A phenylalanine, flanked by a serine and a histidine, stands out in the target site on this cupredoxin domain-containing protein from Pontibacter. The site is mostly loops, rich in nonpolar side chains, and the binder is a nanobody. All structures and binding changes described here are a model's predictions, not observations.

Target sequence: MKNTLLLLCCLTLLNGLLPSFGSSSLGSHRVEIVQMRFQPAELSVKKGDTVVFVNKDVVTHNVTEESGKSWKSPALASGESWIVVVSRTSDYYCSFHPMMKGKILIE

Starting nanobody, numbered sequentially rather than by an antibody scheme: QVQLQESGGGLVQAGGSLRLSCVASGRTFILNDVVWFRQAPGKERKFVAAIADGRTEYAESVKGRFTISRDNAKNTVHLQMNSLKPEDTAVYYCHSYDLKRVEDYWGKGTQVTVSS

Modelled complex:
């Protein structure tokens, strides 16, 4: 059983070191649309990260960037999702339910 | 111009029941997807229940007590409210939308008051 203990030590060290490599990658974030709200309503990301919107409501939603009009999803039926690359701080809303608002902040 | 109208509100004692209705008027509009909200004095509007394509969703505070349904023949959506509590006191609004026109519609609200 001596080799088994050595393998556990190596795996622990490798796990501790692996996060240090390839750290320049873009992040991916999830916003759920549930009970007529974006969750989280405010999300902080890095420039160029992706945000995945997932419609968990029974009613149809979309996601529309407010000030610059730089992105707008199609209609998202229940269970559908949409991905956007975010390059600047954005206020957004659902154009079918304009009281539903969210914010993406660039760190 | 589509206008929604709620009816069926009123005063009821705690433990009682009310049945709200939502109808559309103006141009022909199929009332298929409906969301009920409620607003207590000085509070923001809060989600109560939704129906779309026969699927339903409820706020946790009303689950098991409220039932949303659609009467296809009458183009009407109902909210059956059972086991009412004082904290259910609010103005209740129905809401719908038109995907093609990108328009949302509200009723003027119906008052529900639950006394202890």
């Amino acid at each position: 059983m001596k080799n088994t203990l050595l393998l556990l030590c190596c795996l622990t060290l490798l796990n501790g070191l692996l996060p240090s490599f390839g750290s320049s990658s873009l992040g991916s974030h999830r916003v759920e649309i549930v009970q007529m709200r974006f969750q989280p309503a405010e999300l902080s990301v890095k420039k160029g990260d992706t945000v995945v919107f997932v419609n968990k409501d029974v009613v149809t939603h979309n996601v529309t960037e407010e000030s610059g009009k730089s992105w707008k999803s199609p209609a998202l039926a229940s269970g559908e999702s949409w991905i956007v690359v975010v390059s600047r701080t954005s206020d957004y809303y659902c154009s079918f339910h304009p009281m539903m608002k969210g914010k993406i902040l660039i760190e | 111009q589509v206008q929604l109208q709620e009816s069926g509100g009123g005063l009821v004692q705690a433990g009682g029941s009310l049945r709200l209705s939502c109808v559309a008027s103006g141009r022909t509009f199929i009332l298929n997807d409906v969301v009920w909200f409620r607003q207590a004095p000085g509070k923001e509007r809060k989600f109560v229940a939704a129906i779309a394509d026969g699927r339903t969703e409820y706020a946790e505070s009303v689950k098991g007590r409220f039932t949303i349904s659609r009467d296809n023949a009458k183009n009407t959506v109902h909210l059956q409210m059972n086991s009412l509590k004082p904290e259910d006191t609010a103005v209740y609004y129905c809401h719908s939308y038109d995907l093609k026109r990108v328009e949302d519609y509200w009723g003027k609200g119906t008052q529900v008051t639950v006394s202890s």

Initially, the nanobody's CDR3 covers the target's Phe96 and its neighbors, CDR2 meets the target's Val58 and Val59, and framework aromatics lie against its Met36 and Met99. Each variant is compared with the working design, the best so far.

## Positions 50, 102 and 104

Changing alanine 50 to proline, valine 102 to asparagine and aspartate 104 to glutamate is computed to be neutral. Pro50 meets the target's Val58 and Glu104 stays against its Pro98, but polar Asn102 leaves its Ser95 and Phe96. The binder's Asp33 gains hydrogen bonds to target Thr60, while its Glu44 loses a salt bridge to target Arg37. Gains and losses may cancel, and the starting design stays.

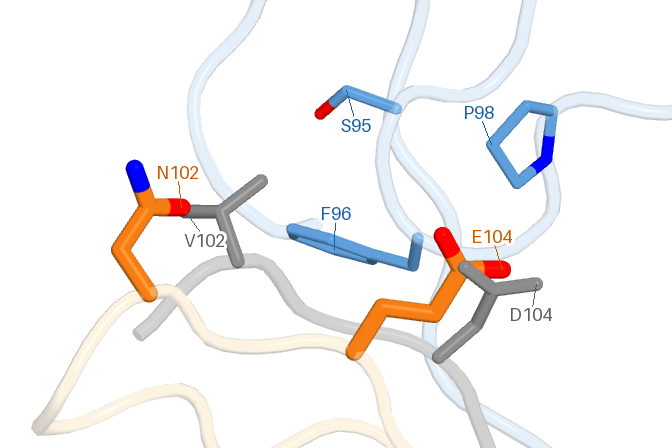
Aspartate 104 to glutamate and valine 102 to asparagine, with old side chains gray, new ones orange, and target Ser95, Phe96 and Pro98 blue. Dashes in these pictures mark polar contacts in a single prediction; the text goes by what most predictions agree on, which may be fewer bonds.

## Positions 56 and 99

Threonine 56 to leucine with leucine 99 to methionine is computed to be unfavorable. Position 56 only grazes the target either way. In CDR3, Met99 keeps the target's Phe96 but loses its Thr60, and the binder's Tyr97 loses its hydrogen bond to that threonine's backbone. Branched leucine may fit here better.

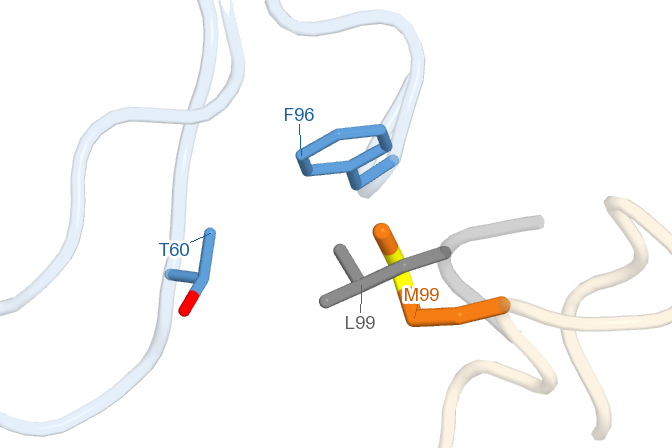
Leucine 99 to methionine, beside target Thr60 and Phe96.

## Positions 33 and 57

Aspartate 33 to glutamate with glutamate 57 to glutamine is computed to be favorable. In CDR1, Asp33 has no steady contact, whereas the longer Glu33 reaches the target's Val59 and hydrogen-bonds to the side chain and backbone of its Thr60. In CDR2, Glu57 sits near the like-charged target Asp57; neutral Gln57 instead hydrogen-bonds to that aspartate and to the target's Val58 backbone. Either substitution could explain the gain, and both enter the working design.

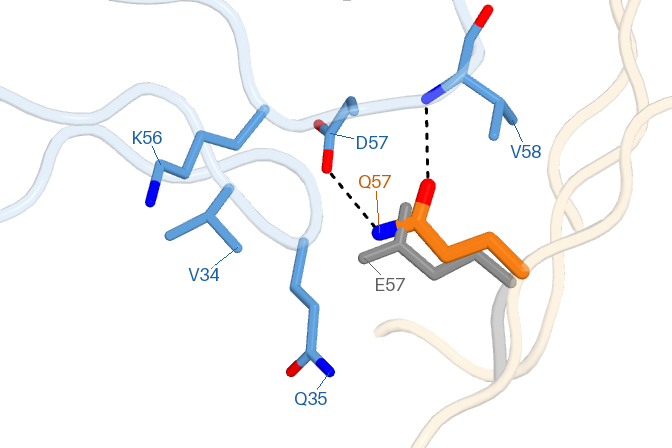
Glutamate 57 to glutamine, near target Gln35, Asp57 and Val58.

## Positions 51 and 57

Together, isoleucine 51 to glutamate and glutamine 57 to phenylalanine are computed to be strongly unfavorable. Phe57 touches the target's Val34, Gln35 and Val58, but its ring cannot replace glutamine's hydrogen bonds. Glu51 loses isoleucine's faint contact, and the binder's Tyr97 parts from target Thr60 and His97.

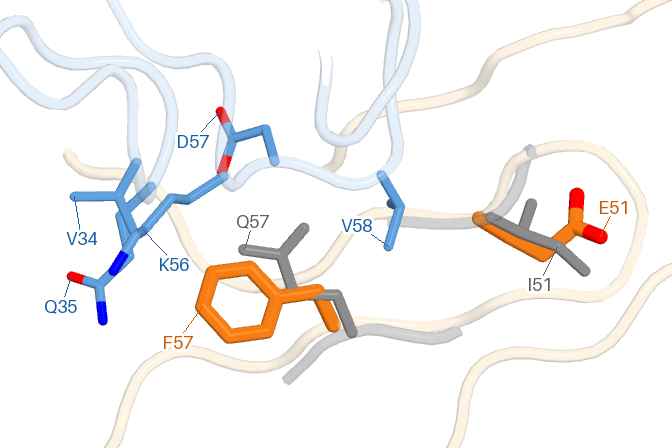
Glutamine 57 to phenylalanine and isoleucine 51 to glutamate, near target Val34, Gln35 and Val58.

## Positions 50, 55 and 97

The variant with alanine 50 to tryptophan, arginine 55 to lysine and tyrosine 97 to leucine is computed to be strongly unfavorable. No reliable complex emerges, so there are no new contacts to read. Tryptophan might crowd the target's Val58 and Val59, which alanine only brushes.

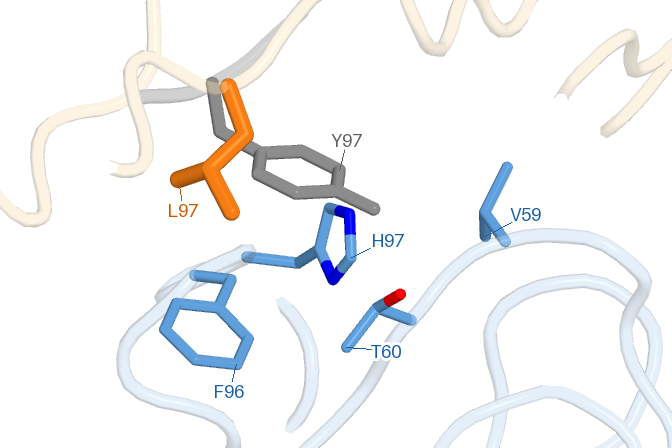
Tyrosine 97 to leucine, overlaid on the earlier pose near target Thr60, Phe96 and His97.

## Positions 57 and 104

Glutamine 57 to tyrosine plus aspartate 104 to phenylalanine is computed to be highly unfavorable. The model cannot place this binder with confidence. Rings replace smaller polar side chains that meet the target's Asp57 and Pro98, and either could be responsible.

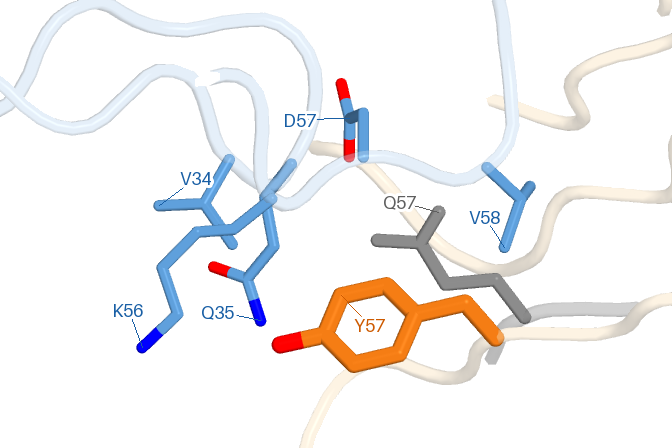
Glutamine 57 to tyrosine, near target Asp57 and Val58.

## Positions 50 and 56

Alanine 50 to isoleucine with threonine 56 to isoleucine is computed to be strongly unfavorable. Ile56 remains peripheral, while Ile50 presses against the target's Val59. The binder's Val35 loses that valine, and its Glu33 trades hydrogen bonds with target Thr60 for bonding to target His97. Added bulk may displace these neighbors.

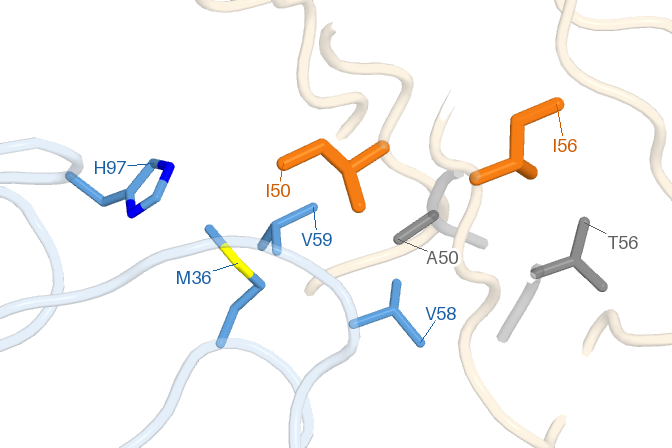
Alanine 50 to isoleucine and threonine 56 to isoleucine, near target Val58 and Val59.

## Positions 33 and 56

Changing glutamate 33 to threonine and threonine 56 to alanine is computed to be very unfavorable. The binding geometry is uncertain. Threonine may be too short to bond to the target's Thr60 as glutamate does, although the second substitution prevents a clean attribution.

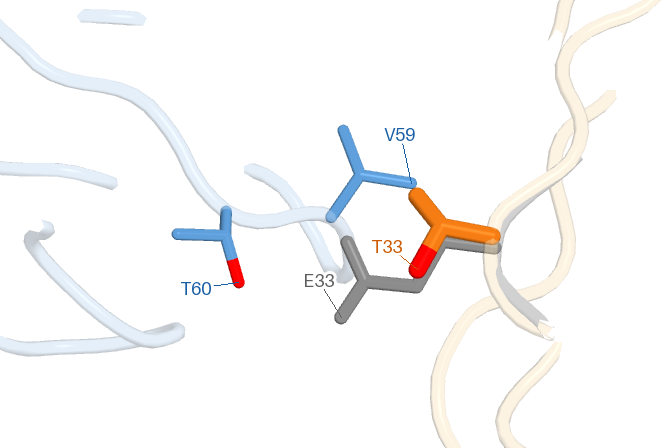
Glutamate 33 to threonine, overlaid on the earlier pose near target Val59 and Thr60.

## Positions 57 and 99

Glutamine 57 to valine with leucine 99 to histidine is computed to be strongly unfavorable. Val57 still touches the target's Val58, but its side chain cannot hydrogen-bond. His99 retains leucine's partners, target Thr60 and Phe96, while the binder's Tyr97 loses target Thr60 and His97.

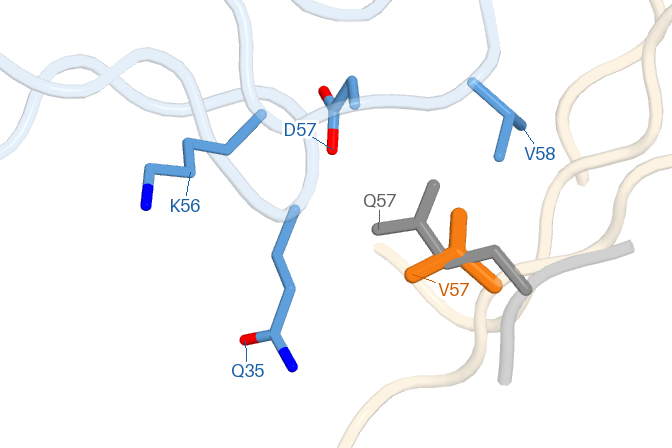
Glutamine 57 to valine, near target Asp57 and Val58.

## Positions 50 and 58

As a pair, alanine 50 to leucine and tyrosine 58 to phenylalanine are computed to be unfavorable. Phe58 gains a hydrogen bond from its backbone to the target's Gln35. However, Leu50 meets the target's Val59, and the binder's Glu33 again swings from target Thr60 to His97, as it does alongside Ile50.

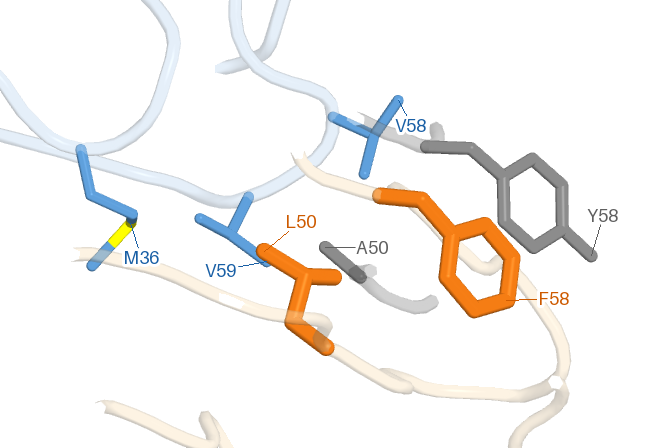
Alanine 50 to leucine and tyrosine 58 to phenylalanine, near target Met36, Val58 and Val59.

## Positions 50, 97 and 102

Combining alanine 50 to tyrosine, tyrosine 97 to tryptophan and valine 102 to glutamine is computed to be highly unfavorable. The model finds no dependable arrangement. All three side chains grow, so crowding near the target's Val59 or Phe96 is plausible but unconfirmed.

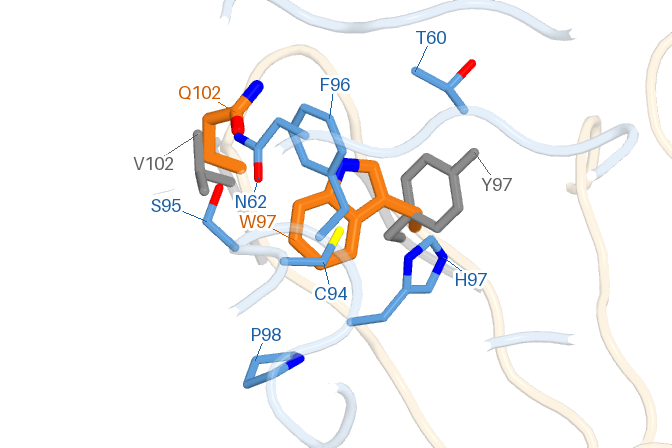
Tyrosine 97 to tryptophan and valine 102 to glutamine, overlaid on the earlier pose near target Ser95, Phe96 and His97.

## Positions 50 and 57

Alanine 50 to methionine with glutamine 57 to valine is computed to be unfavorable. Flexible Met50 reaches the target's Gln35, Met36 and Asp57 through Val59 without dislodging the binder's Glu33. Val57 again forfeits glutamine's hydrogen bonds, a loss the broader packing apparently cannot offset.

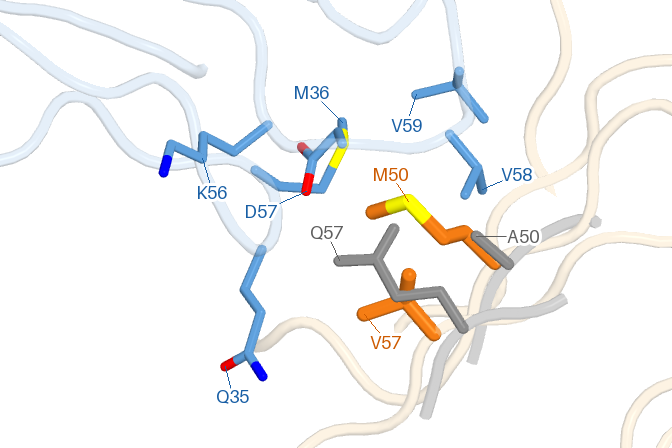
Alanine 50 to methionine and glutamine 57 to valine, near target Met36, Asp57 and Val58.

## Positions 32, 97 and 100

The variant with asparagine 32 to leucine, tyrosine 97 to proline and lysine 100 to arginine is computed to be favorable. Positions 32 and 100 make no steady contact before or after. Pro97 keeps only the target's Phe96, surrendering tyrosine's hydrogen bond, while the binder's Glu33 nestles against target Thr60. Proline may stiffen CDR3, but the contacts do not clearly explain the gain. All three substitutions join the working design.

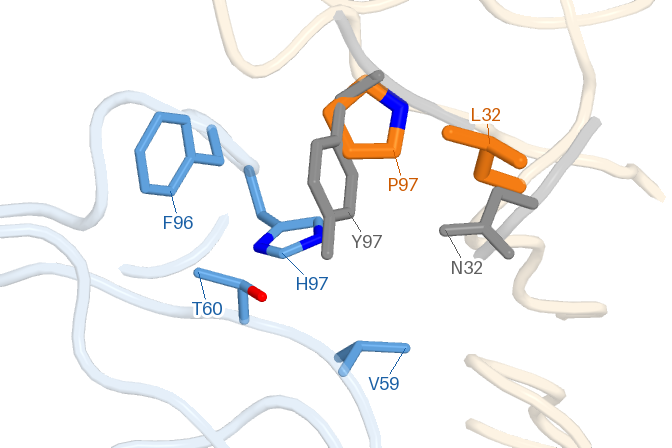
Tyrosine 97 to proline and asparagine 32 to leucine, near target Thr60, Phe96 and His97.

## Positions 50 and 58

Alanine 50 to leucine with tyrosine 58 to leucine is computed to be strongly unfavorable. Leu58, like tyrosine, only skims the target's Gln35. Leu50 contacts the target's Met36 and Val59, and the binder's Glu33 once more abandons target Thr60 for His97, suggesting that branched bulk at 50 disturbs it.

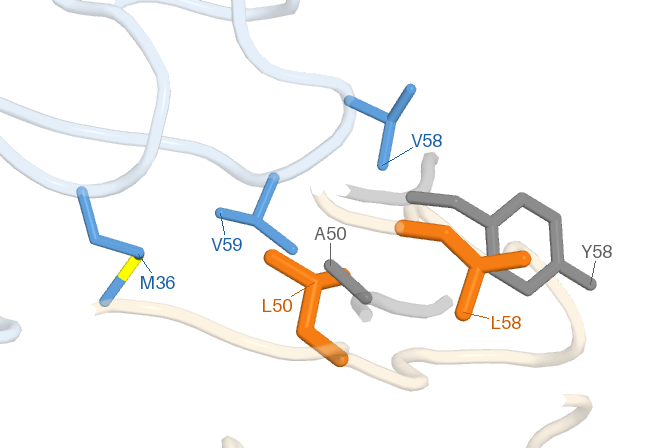
Alanine 50 to leucine and tyrosine 58 to leucine, near target Met36, Val58 and Val59.

## Positions 99 and 104

Leucine 99 to phenylalanine with aspartate 104 to leucine is computed to be about neutral. Phe99 keeps the target's Thr60 and Phe96, and Leu104 touches that phenylalanine as well as target Pro98. Losses elsewhere, including the salt bridge to target Arg37, may balance this. The working design is unchanged.

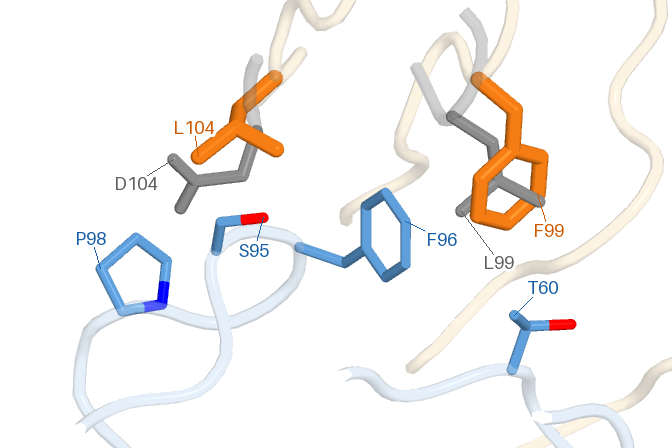
Leucine 99 to phenylalanine and aspartate 104 to leucine, near target Thr60, Phe96 and Pro98.

## Positions 33, 51 and 59

Together, glutamate 33 to tyrosine, isoleucine 51 to phenylalanine and alanine 59 to valine are computed to be very unfavorable. The nanobody adopts a different pose, with Tyr33 against the target's Val52 and Ile83 instead of its Thr60. These contacts say little about the original site.

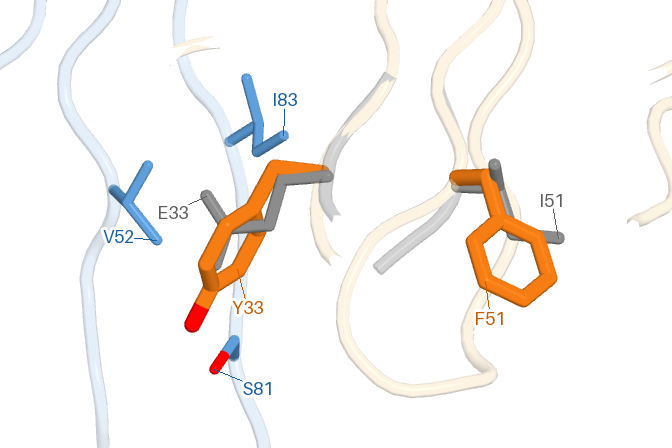
Glutamate 33 to tyrosine and isoleucine 51 to phenylalanine, with the old binder overlaid on the new pose near target Val52 and Ile83.

## Positions 33 and 99

Glutamate 33 to leucine with leucine 99 to phenylalanine is computed to be strongly unfavorable. No trustworthy complex results. Since Phe99 also appears in a neutral variant, suspicion falls on Leu33, whose side chain cannot hydrogen-bond to the target's Thr60.

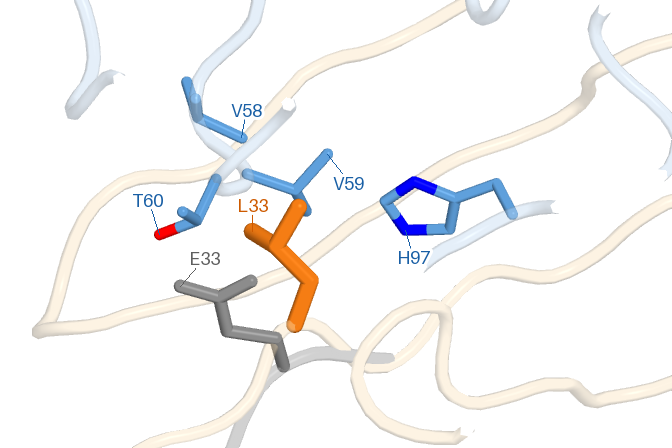
Glutamate 33 to leucine, overlaid on the earlier pose near target Val59 and Thr60.

## Positions 33, 52 and 55

Changing glutamate 33 to glutamine, alanine 52 to glycine and arginine 55 to glycine is computed to be highly unfavorable. Gln33 preserves the hydrogen bonds to the target's Thr60, so those alone are not enough. The glycines give up packing around target Val58 and Val59 and arginine's hydrogen bond to target Ser78, although CDR2 gains backbone bonds to that Val58. A looser loop or the lost charges may be responsible.

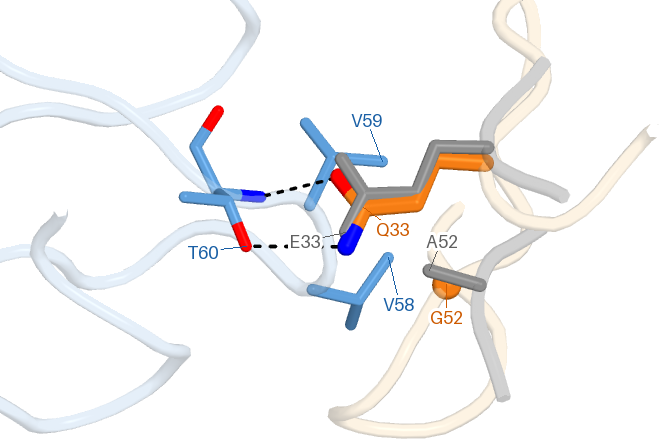
Glutamate 33 to glutamine and alanine 52 to glycine, near target Val58, Val59 and Thr60.

## What the target wants

The best design carries Leu32, Glu33, Gln57, Pro97 and Arg100. Its modelled interface is confident, and it is computed to be far more favorable than the start.

Final sequence: QVQLQESGGGLVQAGGSLRLSCVASGRTFILLEVVWFRQAPGKERKFVAAIADGRTQYAESVKGRFTISRDNAKNTVHLQMNSLKPEDTAVYYCHSPDLRRVEDYWGKGTQVTVSS

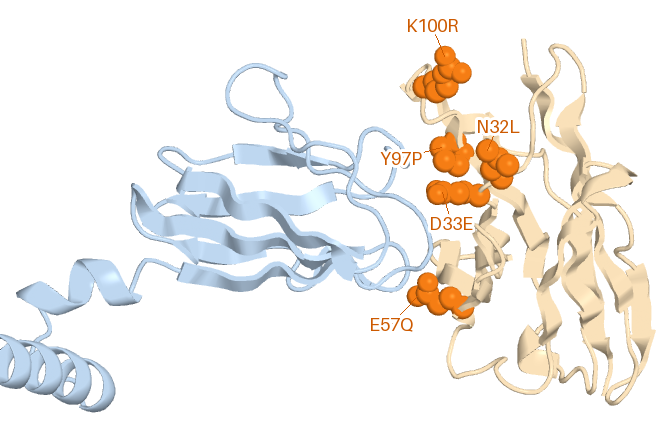
The final complex, with the target pale blue, the binder pale orange and side chains that differ from the start as orange spheres.

The predictions favor hydrogen-bonding side chains beside a nonpolar contact surface: glutamate at binder position 33 to reach the target's Thr60, and neutral glutamine at 57 to pair with its Asp57. The binder's Pro97, Leu99 and Val102 cover the target's Phe96, while its Ala52 and Arg55 meet the target's Val58. Framework Phe37, Phe47 and Trp106 cover the target's Met36 and Met99, and framework Glu44 pairs with its Arg37, though these framework positions are never varied.

Because substitutions always come in groups, individual preferences remain inferences. The predictions argue for keeping binder position 50 small, and against aromatic or nonpolar residues at 33 and 57 or glycines at 52 and 55. Extra packing is not expected to help when it costs the hydrogen bonds from Glu33 or Gln57.